# Side-chain substitutions at a nanobody–cupin interface

The target was a cupin type-2 domain-containing protein, or possibly one domain of it, with the sequence: MVKNLFSAIPAKLEQEAFNSLLEHNAVKIERIVSEGHTSPESGWYDQDLHEWVLIIQGEGHLEFEDGRIEKMKAGDHLNIPARVKHKVCWTDPNQKTIWLAVFYQD

The starting binder was a 118-residue nanobody (VHH): EVQLQASGGGLVQPGGSLRLSCAASGIIVRFYDTSWYRQAPGKQREVVATITSDGGTNYQDSVEGRFTISRDMAKNTVYLQMNSLKPEDTAVYFCNAHYPRQFGPNYWGQGTQVTVSS

A model of the two together, with the target as the first chain:
């Protein structure tokens, strides 16, 4: 059945919404929806999977532990190797930002 | 349509062994924290063992050294090997899979009865 990334998004988001879209042995695809949120609540993401992330719509900023900030808007994508600490330091509070994340392993 | 099918329970004498299986469909166990819980009559459900998505394990003090949680990625199945069973291990055992995100969903299997009696 065909599904749509823009459907089933709550009108109000207390925190980022995370939905698993596809799971297979070595890969997971996840939709992330933000609206002014940052994540994680404290500290950094430090994960054992590689993450390729794309913004479908909106704008969000990723901060890395070395202080680098990657500003991303619709159409932008980035690969984050496993164990590279990062966080979402800003997302546009005036619209829903829809991220598509592909988690994969060696 | 996530399903967790728990099996392997039964009646065993003290000191015996059982292996519980939790076969998953609709999710891939690699991406979940999976746990075995148990509930004895009149008691609250309690966590017994957890294997996190990255492979870390944690055990309740009363079972550490006797129980081992593991998983088989090819079969998408989580196991609880229970050795040196005691009457106090008698309970219904449940498997749980938690999507490791803040407020991520929890999925529960149906229970399997373990009875340890002489």

Residues are numbered sequentially along each chain, without an antibody numbering scheme. All structures and binding outcomes here were computed, and none was measured.

The site comprised several target strands and their neighbouring loops. In the binder's CDR1, I28, F31 and Y32 gathered around target E23, while R30 formed a salt bridge with target D48, which D54 of CDR2 also touched. In CDR3, Y99 hydrogen-bonded to target K28 and E30, R101 met target F18 and E30, and Q102 and F103 lay against target Q15.

Each variant was compared with the best design so far, termed the template. All substitutions were in the binder, whose position 103 is distinct from target F103.

## 1. I28→V and F103→G

The substitutions I28→V and F103→G together improved predicted binding. In CDR1, the smaller valine kept the backbone hydrogen bond to target E23 and the packing on E23 and H24. In CDR3, glycine gave up most of the contact with target Q15. Its flexibility may have helped the loop settle, but neither substitution was tested alone. Both entered the template.

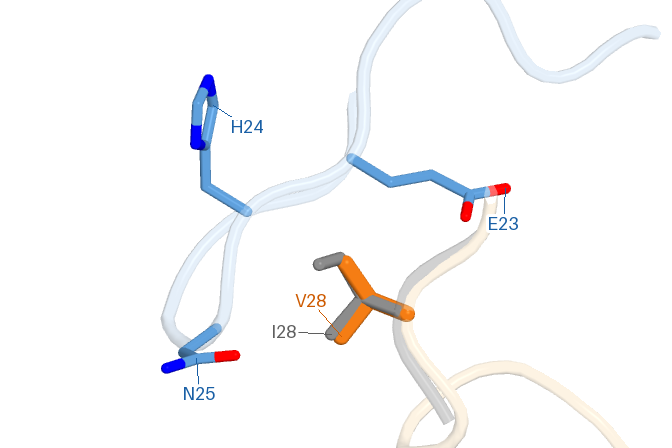
I28→V beside target E23, H24 and N25, with the old side chain gray, the new one orange and target residues blue. Throughout, dashed lines are the polar contacts of just the one model drawn; the text counts only contacts that most of the models share.

## 2. R101→Y

The R101→Y variant showed a large loss of predicted affinity. Arginine had packed on target F18 and formed a salt bridge with E30, whereas the tyrosine variant could not be placed with confidence. Removing the positive charge beside a target carboxylate was a plausible cause.

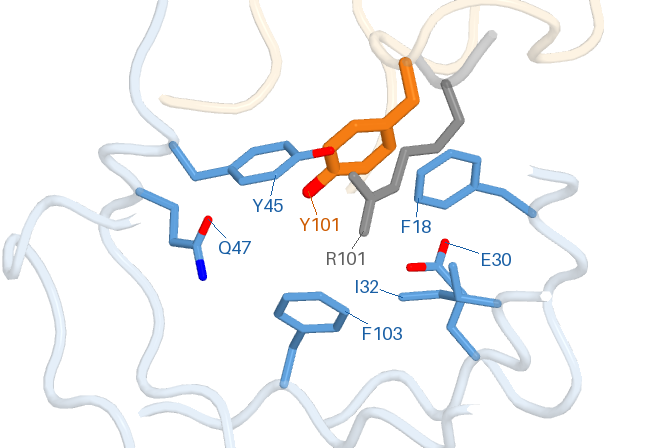
R101→Y with target F18, E30, I32 and Y45.

## 3. Y99→F

When introduced into the template, Y99→F severely impaired modelled binding. Tyrosine had packed on target S20, K28 and E30 and hydrogen-bonded to the latter pair. Phenylalanine, lacking the hydroxyl, lay against target K28, L49 and F103 in a shifted pose, and CDR1 contacts rearranged. A bulky ring here may have suited the charged surface only when it could also hydrogen-bond.

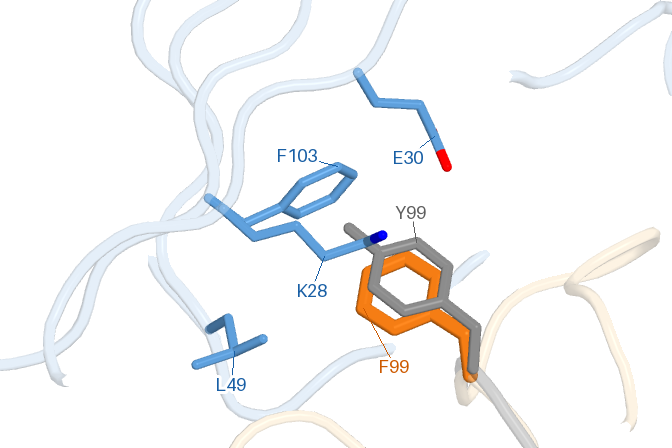
Y99→F with target K28, E30, L49 and F103, the old binder laid onto the new pose.

## 4. R101→I

The substitution R101→I led to a steep decline in predicted binding. Isoleucine still packed on target F18 but could not form the salt bridge with E30, and neighbouring CDR3 contacts with target S20 and Q15 disappeared. Hydrophobic contact alone seemed unable to replace arginine.

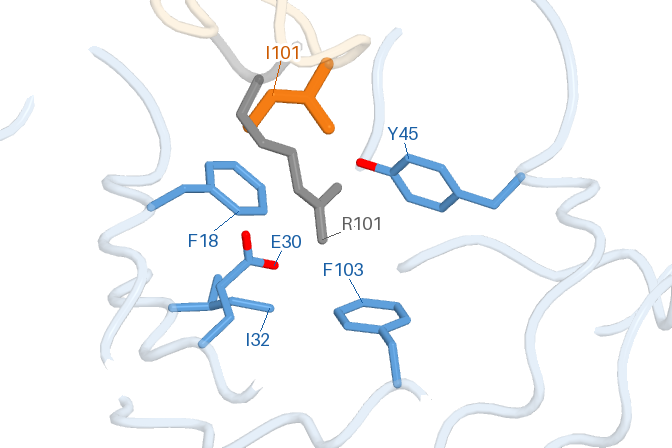
R101→I with target F18, E30, I32 and Y45.

## 5. Y99→S and Q102→F

The variant carrying Y99→S and Q102→F gained predicted affinity. Serine made no persistent target contact. Position 102, however, left target Q15 for a loop patch, where phenylalanine packed on S39, P40, G43, W44 and Y45 and formed a backbone hydrogen bond to Y45. Proline, glycine and aromatic residues offer good surfaces for a flat ring. Binder R101 also gained packing on target Y45 and a salt bridge with E51.

The hydrogen bonds of Y99 were therefore dispensable in this arrangement, and a small residue may have allowed CDR3 to move. The separate contributions were unresolved, and both substitutions were carried forward.

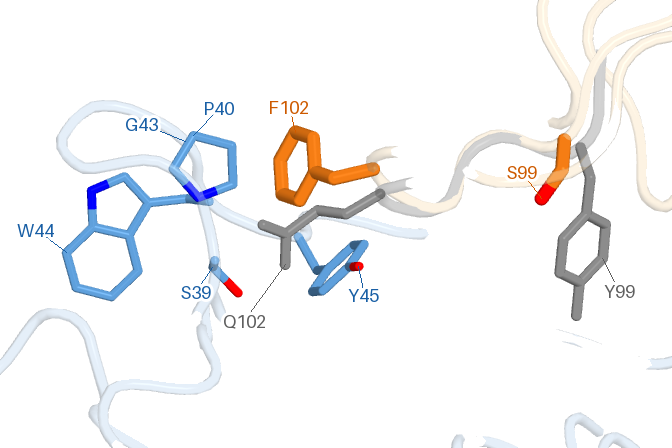
Y99→S and Q102→F with target S39, P40, G43, W44 and Y45, the old binder laid onto the new pose.

## 6. F102→Y

Introducing F102→Y greatly weakened computed binding. Tyrosine retained the backbone hydrogen bond and the packing on target P40, G43 and Y45, but lost S39 and W44. The patch perhaps had no room or partner for the added hydroxyl.

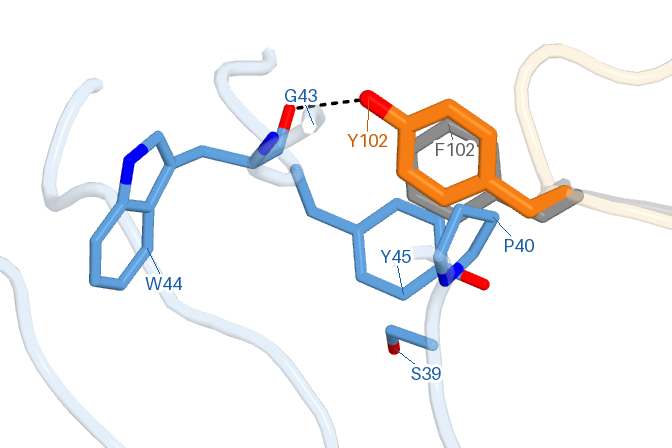
F102→Y with target S39, P40, G43, W44 and Y45.

## 7. V28→P and F102→R

With V28→P and F102→R, predicted binding fell sharply. No reliable pose emerged. Proline lacks an amide hydrogen and restricts the backbone, which could have disrupted the hydrogen bond to target E23. Arginine replaced the ring on target P40, W44 and Y45 with a flexible, charged chain. Either could have been responsible.

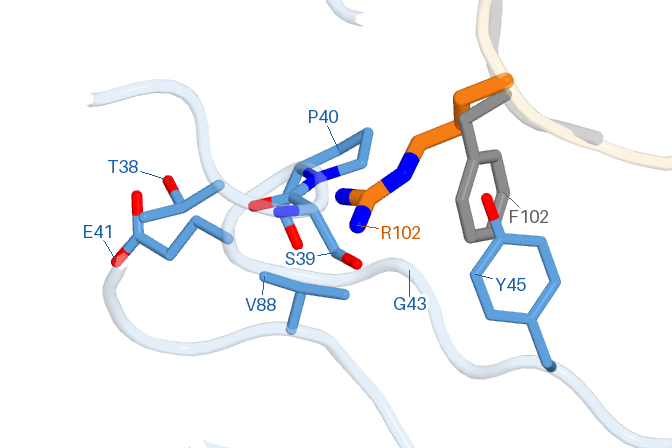
F102→R near target S39, P40, G43 and Y45, the variant laid onto the earlier pose.

## 8. R30→S and Y32→F

The CDR1 variant with R30→S and Y32→F suffered a large predicted affinity loss. Its placement was uncertain. R30 had formed a salt bridge with target D48, packed on L49 and hydrogen-bonded to Q105, a reach that serine lacks. Phenylalanine removed the hydroxyl that probably bonded Y32 to target E23. The result suggested that these polar contacts mattered, without separating them.

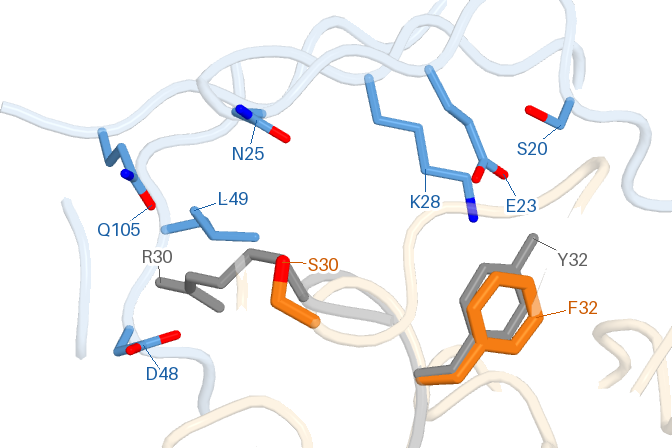
R30→S and Y32→F with target E23, K28, D48, L49 and Q105, the variant laid onto the earlier pose.

## 9. F31→R and D54→N

Introduced together, F31→R and D54→N strongly impaired predicted binding. The model found no dependable arrangement for the complex. F31 had packed on target H24, V27, K28 and L49, where arginine would put positive charge near a lysine and nonpolar side chains. Asparagine removed the charge behind the salt bridge from D54 to target R83. Both offered plausible explanations.

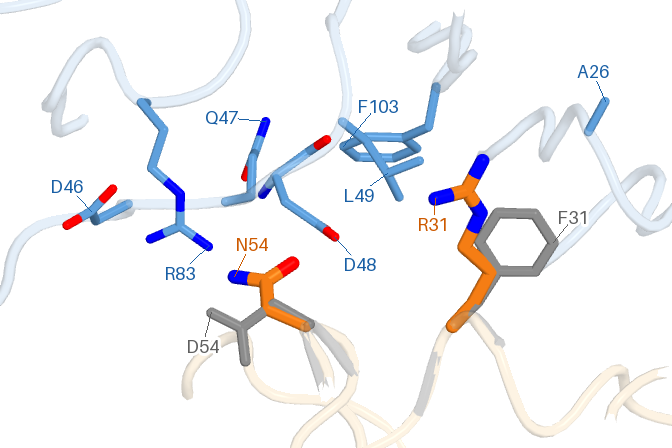
F31→R and D54→N with target A26, D48, L49 and R83, the variant laid onto the earlier pose.

## 10. G104→T

The CDR3 substitution G104→T produced a large decline in modelled binding. Glycine had only grazed target F18, and threonine made no lasting contact, so the contacts did not explain the result. The loop may have needed a backbone conformation that glycine adopts more readily.

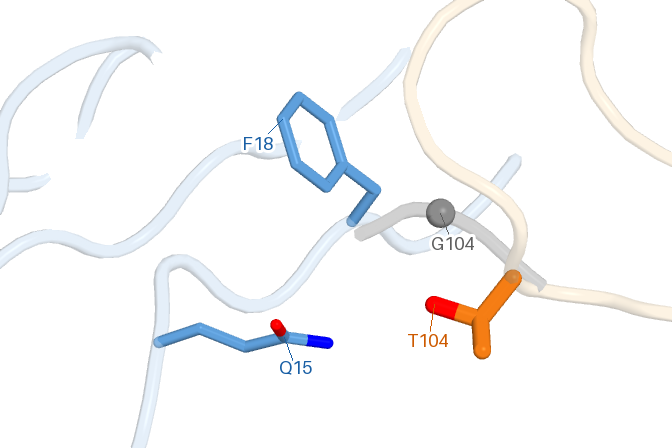
G104→T with target Q15 and F18.

## 11. P100→I

The P100→I variant showed a gain in predicted affinity. Proline had scarcely reached target Y45, whereas isoleucine packed on target Q47 and F103. Binder F31 also reached target F103, and Y32 gained a hydrogen bond to target K28, although F102 lost contact with target S39. The branched side chain probably completed a hydrophobic cluster linking CDR3, CDR1 and the target. This variant became the template.

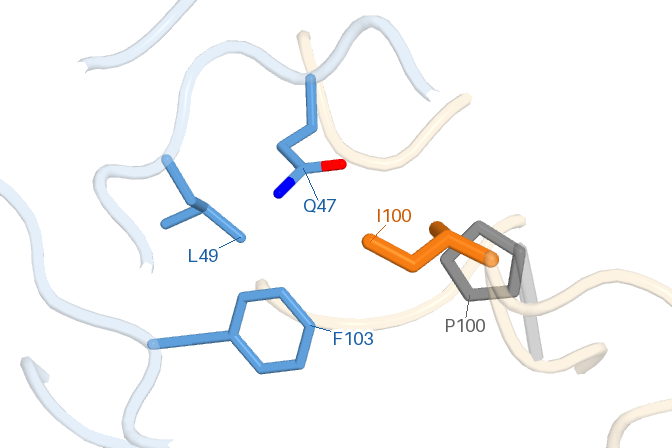
P100→I with target Q47, L49 and F103.

## 12. R101→Y and F102→Y

Combining R101→Y with F102→Y severely reduced computed binding. Y101 kept the packing on target F18, Y45 and F103, but a hydrogen bond to E51 was all that replaced the salt bridges with E30 and E51. Y102 kept its backbone hydrogen bond to target Y45, while its packing shrank to P40. Each substitution had been unfavourable alone in an earlier template, so both probably contributed.

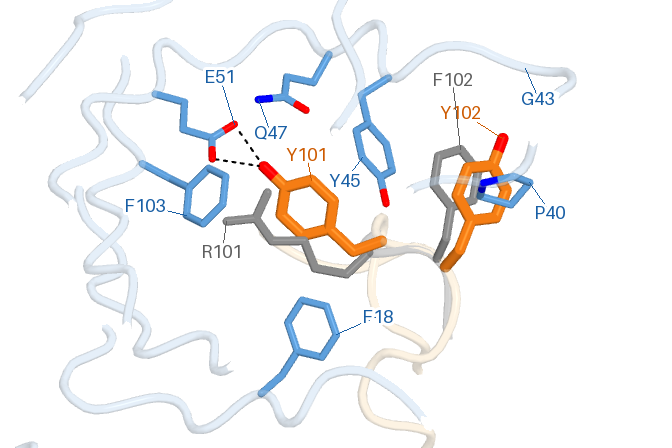
R101→Y and F102→Y with target F18, P40, Y45, E51 and F103.

## 13. R101→D

The charge reversal R101→D lowered predicted binding. Aspartate still touched target F18, but lost the salt bridges and placed negative charge near E30. Binder F31 and I100 also lost their packing on target F103. The result agreed with a preference for positive charge, although the contacts did not explain why this decline was milder than those of the uncharged replacements.

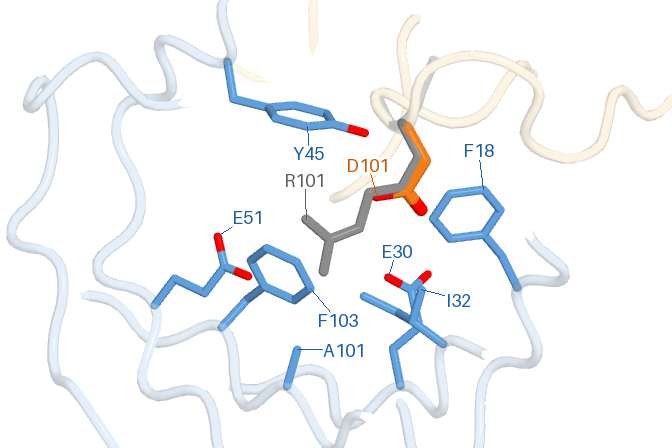
R101→D with target F18, E30, Y45 and E51.

## 14. F31→D and P105→V

The variant with F31→D and P105→V lost much of its predicted affinity. It yielded no trustworthy pose. Aspartate put a short, charged group where a ring had packed on target N25, V27, K28, L49 and F103, probably a costly exchange. P105 had only brushed target F18, but replacing it could have altered the shape of CDR3.

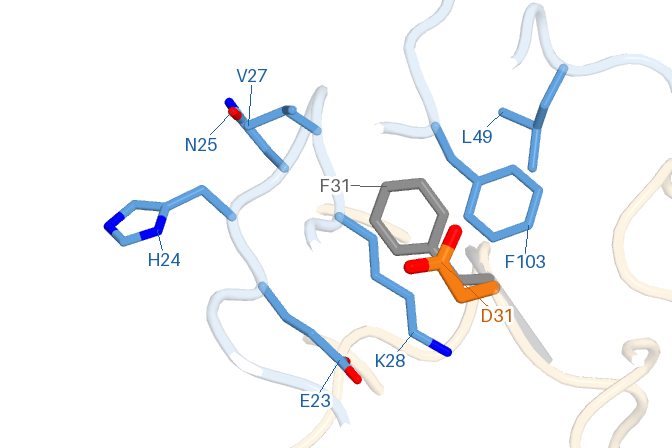
F31→D with target N25, V27, K28, L49 and F103, the variant laid onto the earlier pose.

## 15. I27→G and Y32→P

When introduced into CDR1, I27→G and Y32→P greatly impaired modelled binding. The binder's position was left uncertain. I27 and Y32 had both packed on target E23, and Y32 had hydrogen-bonded to E23 and K28. Neither replacement offered a comparable side chain, and either might have distorted the loop.

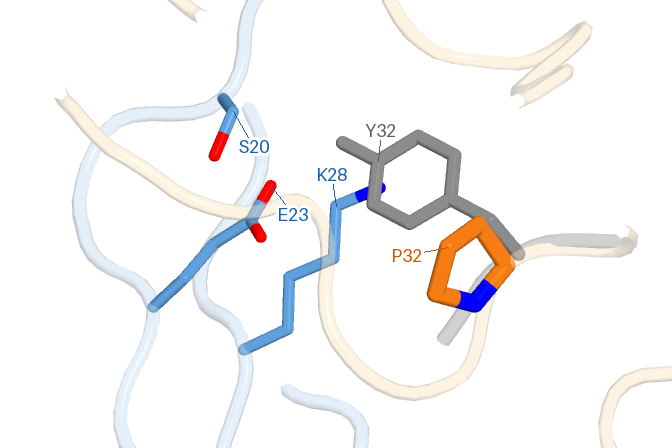
Y32→P with target S20, E23 and K28, the variant laid onto the earlier pose.

## 16. S53→T and R101→Y

The substitutions S53→T and R101→Y brought a steep decline in predicted binding. In CDR2, threonine gained a hydrogen bond to target D48, which serine had hardly contacted. Y101 packed broadly on target F18, E30, I32, Y45 and F103, but without the salt bridges. Earlier variants pointed to the loss of arginine as the likelier cause, and the effect of S53→T remained unknown.

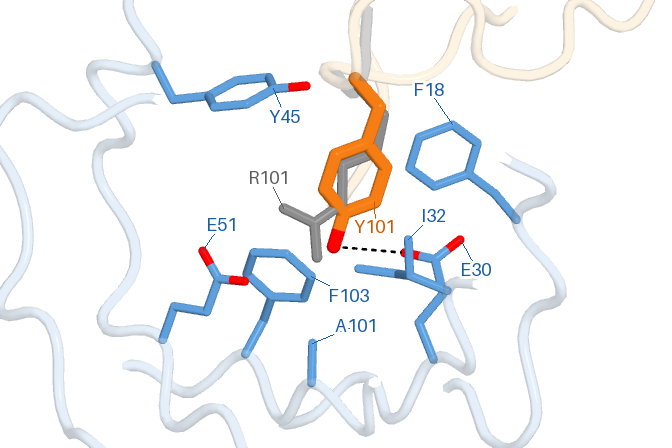
R101→Y with target F18, E30, I32, Y45, E51 and F103.

## 17. F31→L and G104→H

The variant carrying F31→L and G104→H showed a large predicted affinity loss. It could not be positioned reliably. Leucine preserved hydrophobicity but may have covered target V27, L49 and F103 less fully than the ring. Histidine replaced the glycine near target F18, a position that had already tolerated threonine poorly, so leucine could not be judged separately.

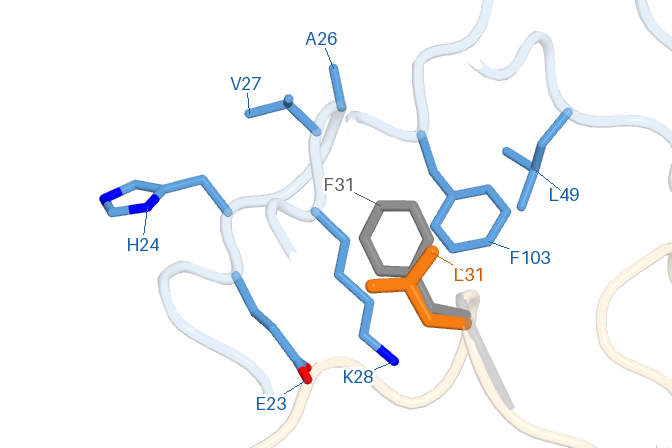
F31→L with target V27, K28, L49 and F103, the variant laid onto the earlier pose.

## The resulting design

Variant 11 was the best overall, with a confidently modelled interface and predicted binding far better than that of the starting nanobody. It carried I28→V, Y99→S, P100→I, Q102→F and F103→G.

Its sequence was: EVQLQASGGGLVQPGGSLRLSCAASGIVVRFYDTSWYRQAPGKQREVVATITSDGGTNYQDSVEGRFTISRDMAKNTVYLQMNSLKPEDTAVYFCNAHSIRFGGPNYWGQGTQVTVSS

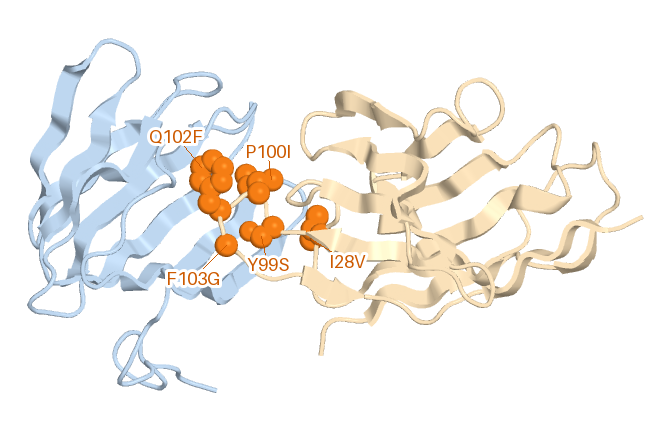
The final complex, with the target pale blue, the binder pale orange and side chains that differ from the start as orange spheres.

## What the target wants from a binder

The predictions favoured a CDR3 with isoleucine at 100 against target Q47 and F103, arginine at 101 pairing with target E30 and E51, and phenylalanine at 102 on target P40, G43, W44 and Y45. Small residues at 99 and 103 accompanied improvements, though neither was tested alone.

Elsewhere, they favoured retaining V28 and Y32 at target E23, R30 at target D48, F31 on target V27, L49 and F103, and D54 at target R83. This evidence was weaker because it came from paired substitutions.

The changes to avoid, by these predictions, were loss of positive charge at 101, tyrosine at 102, phenylalanine in place of Y99 and a larger residue at 104. Charge at 31 or 102 and proline at 28 or 32 were also suspect.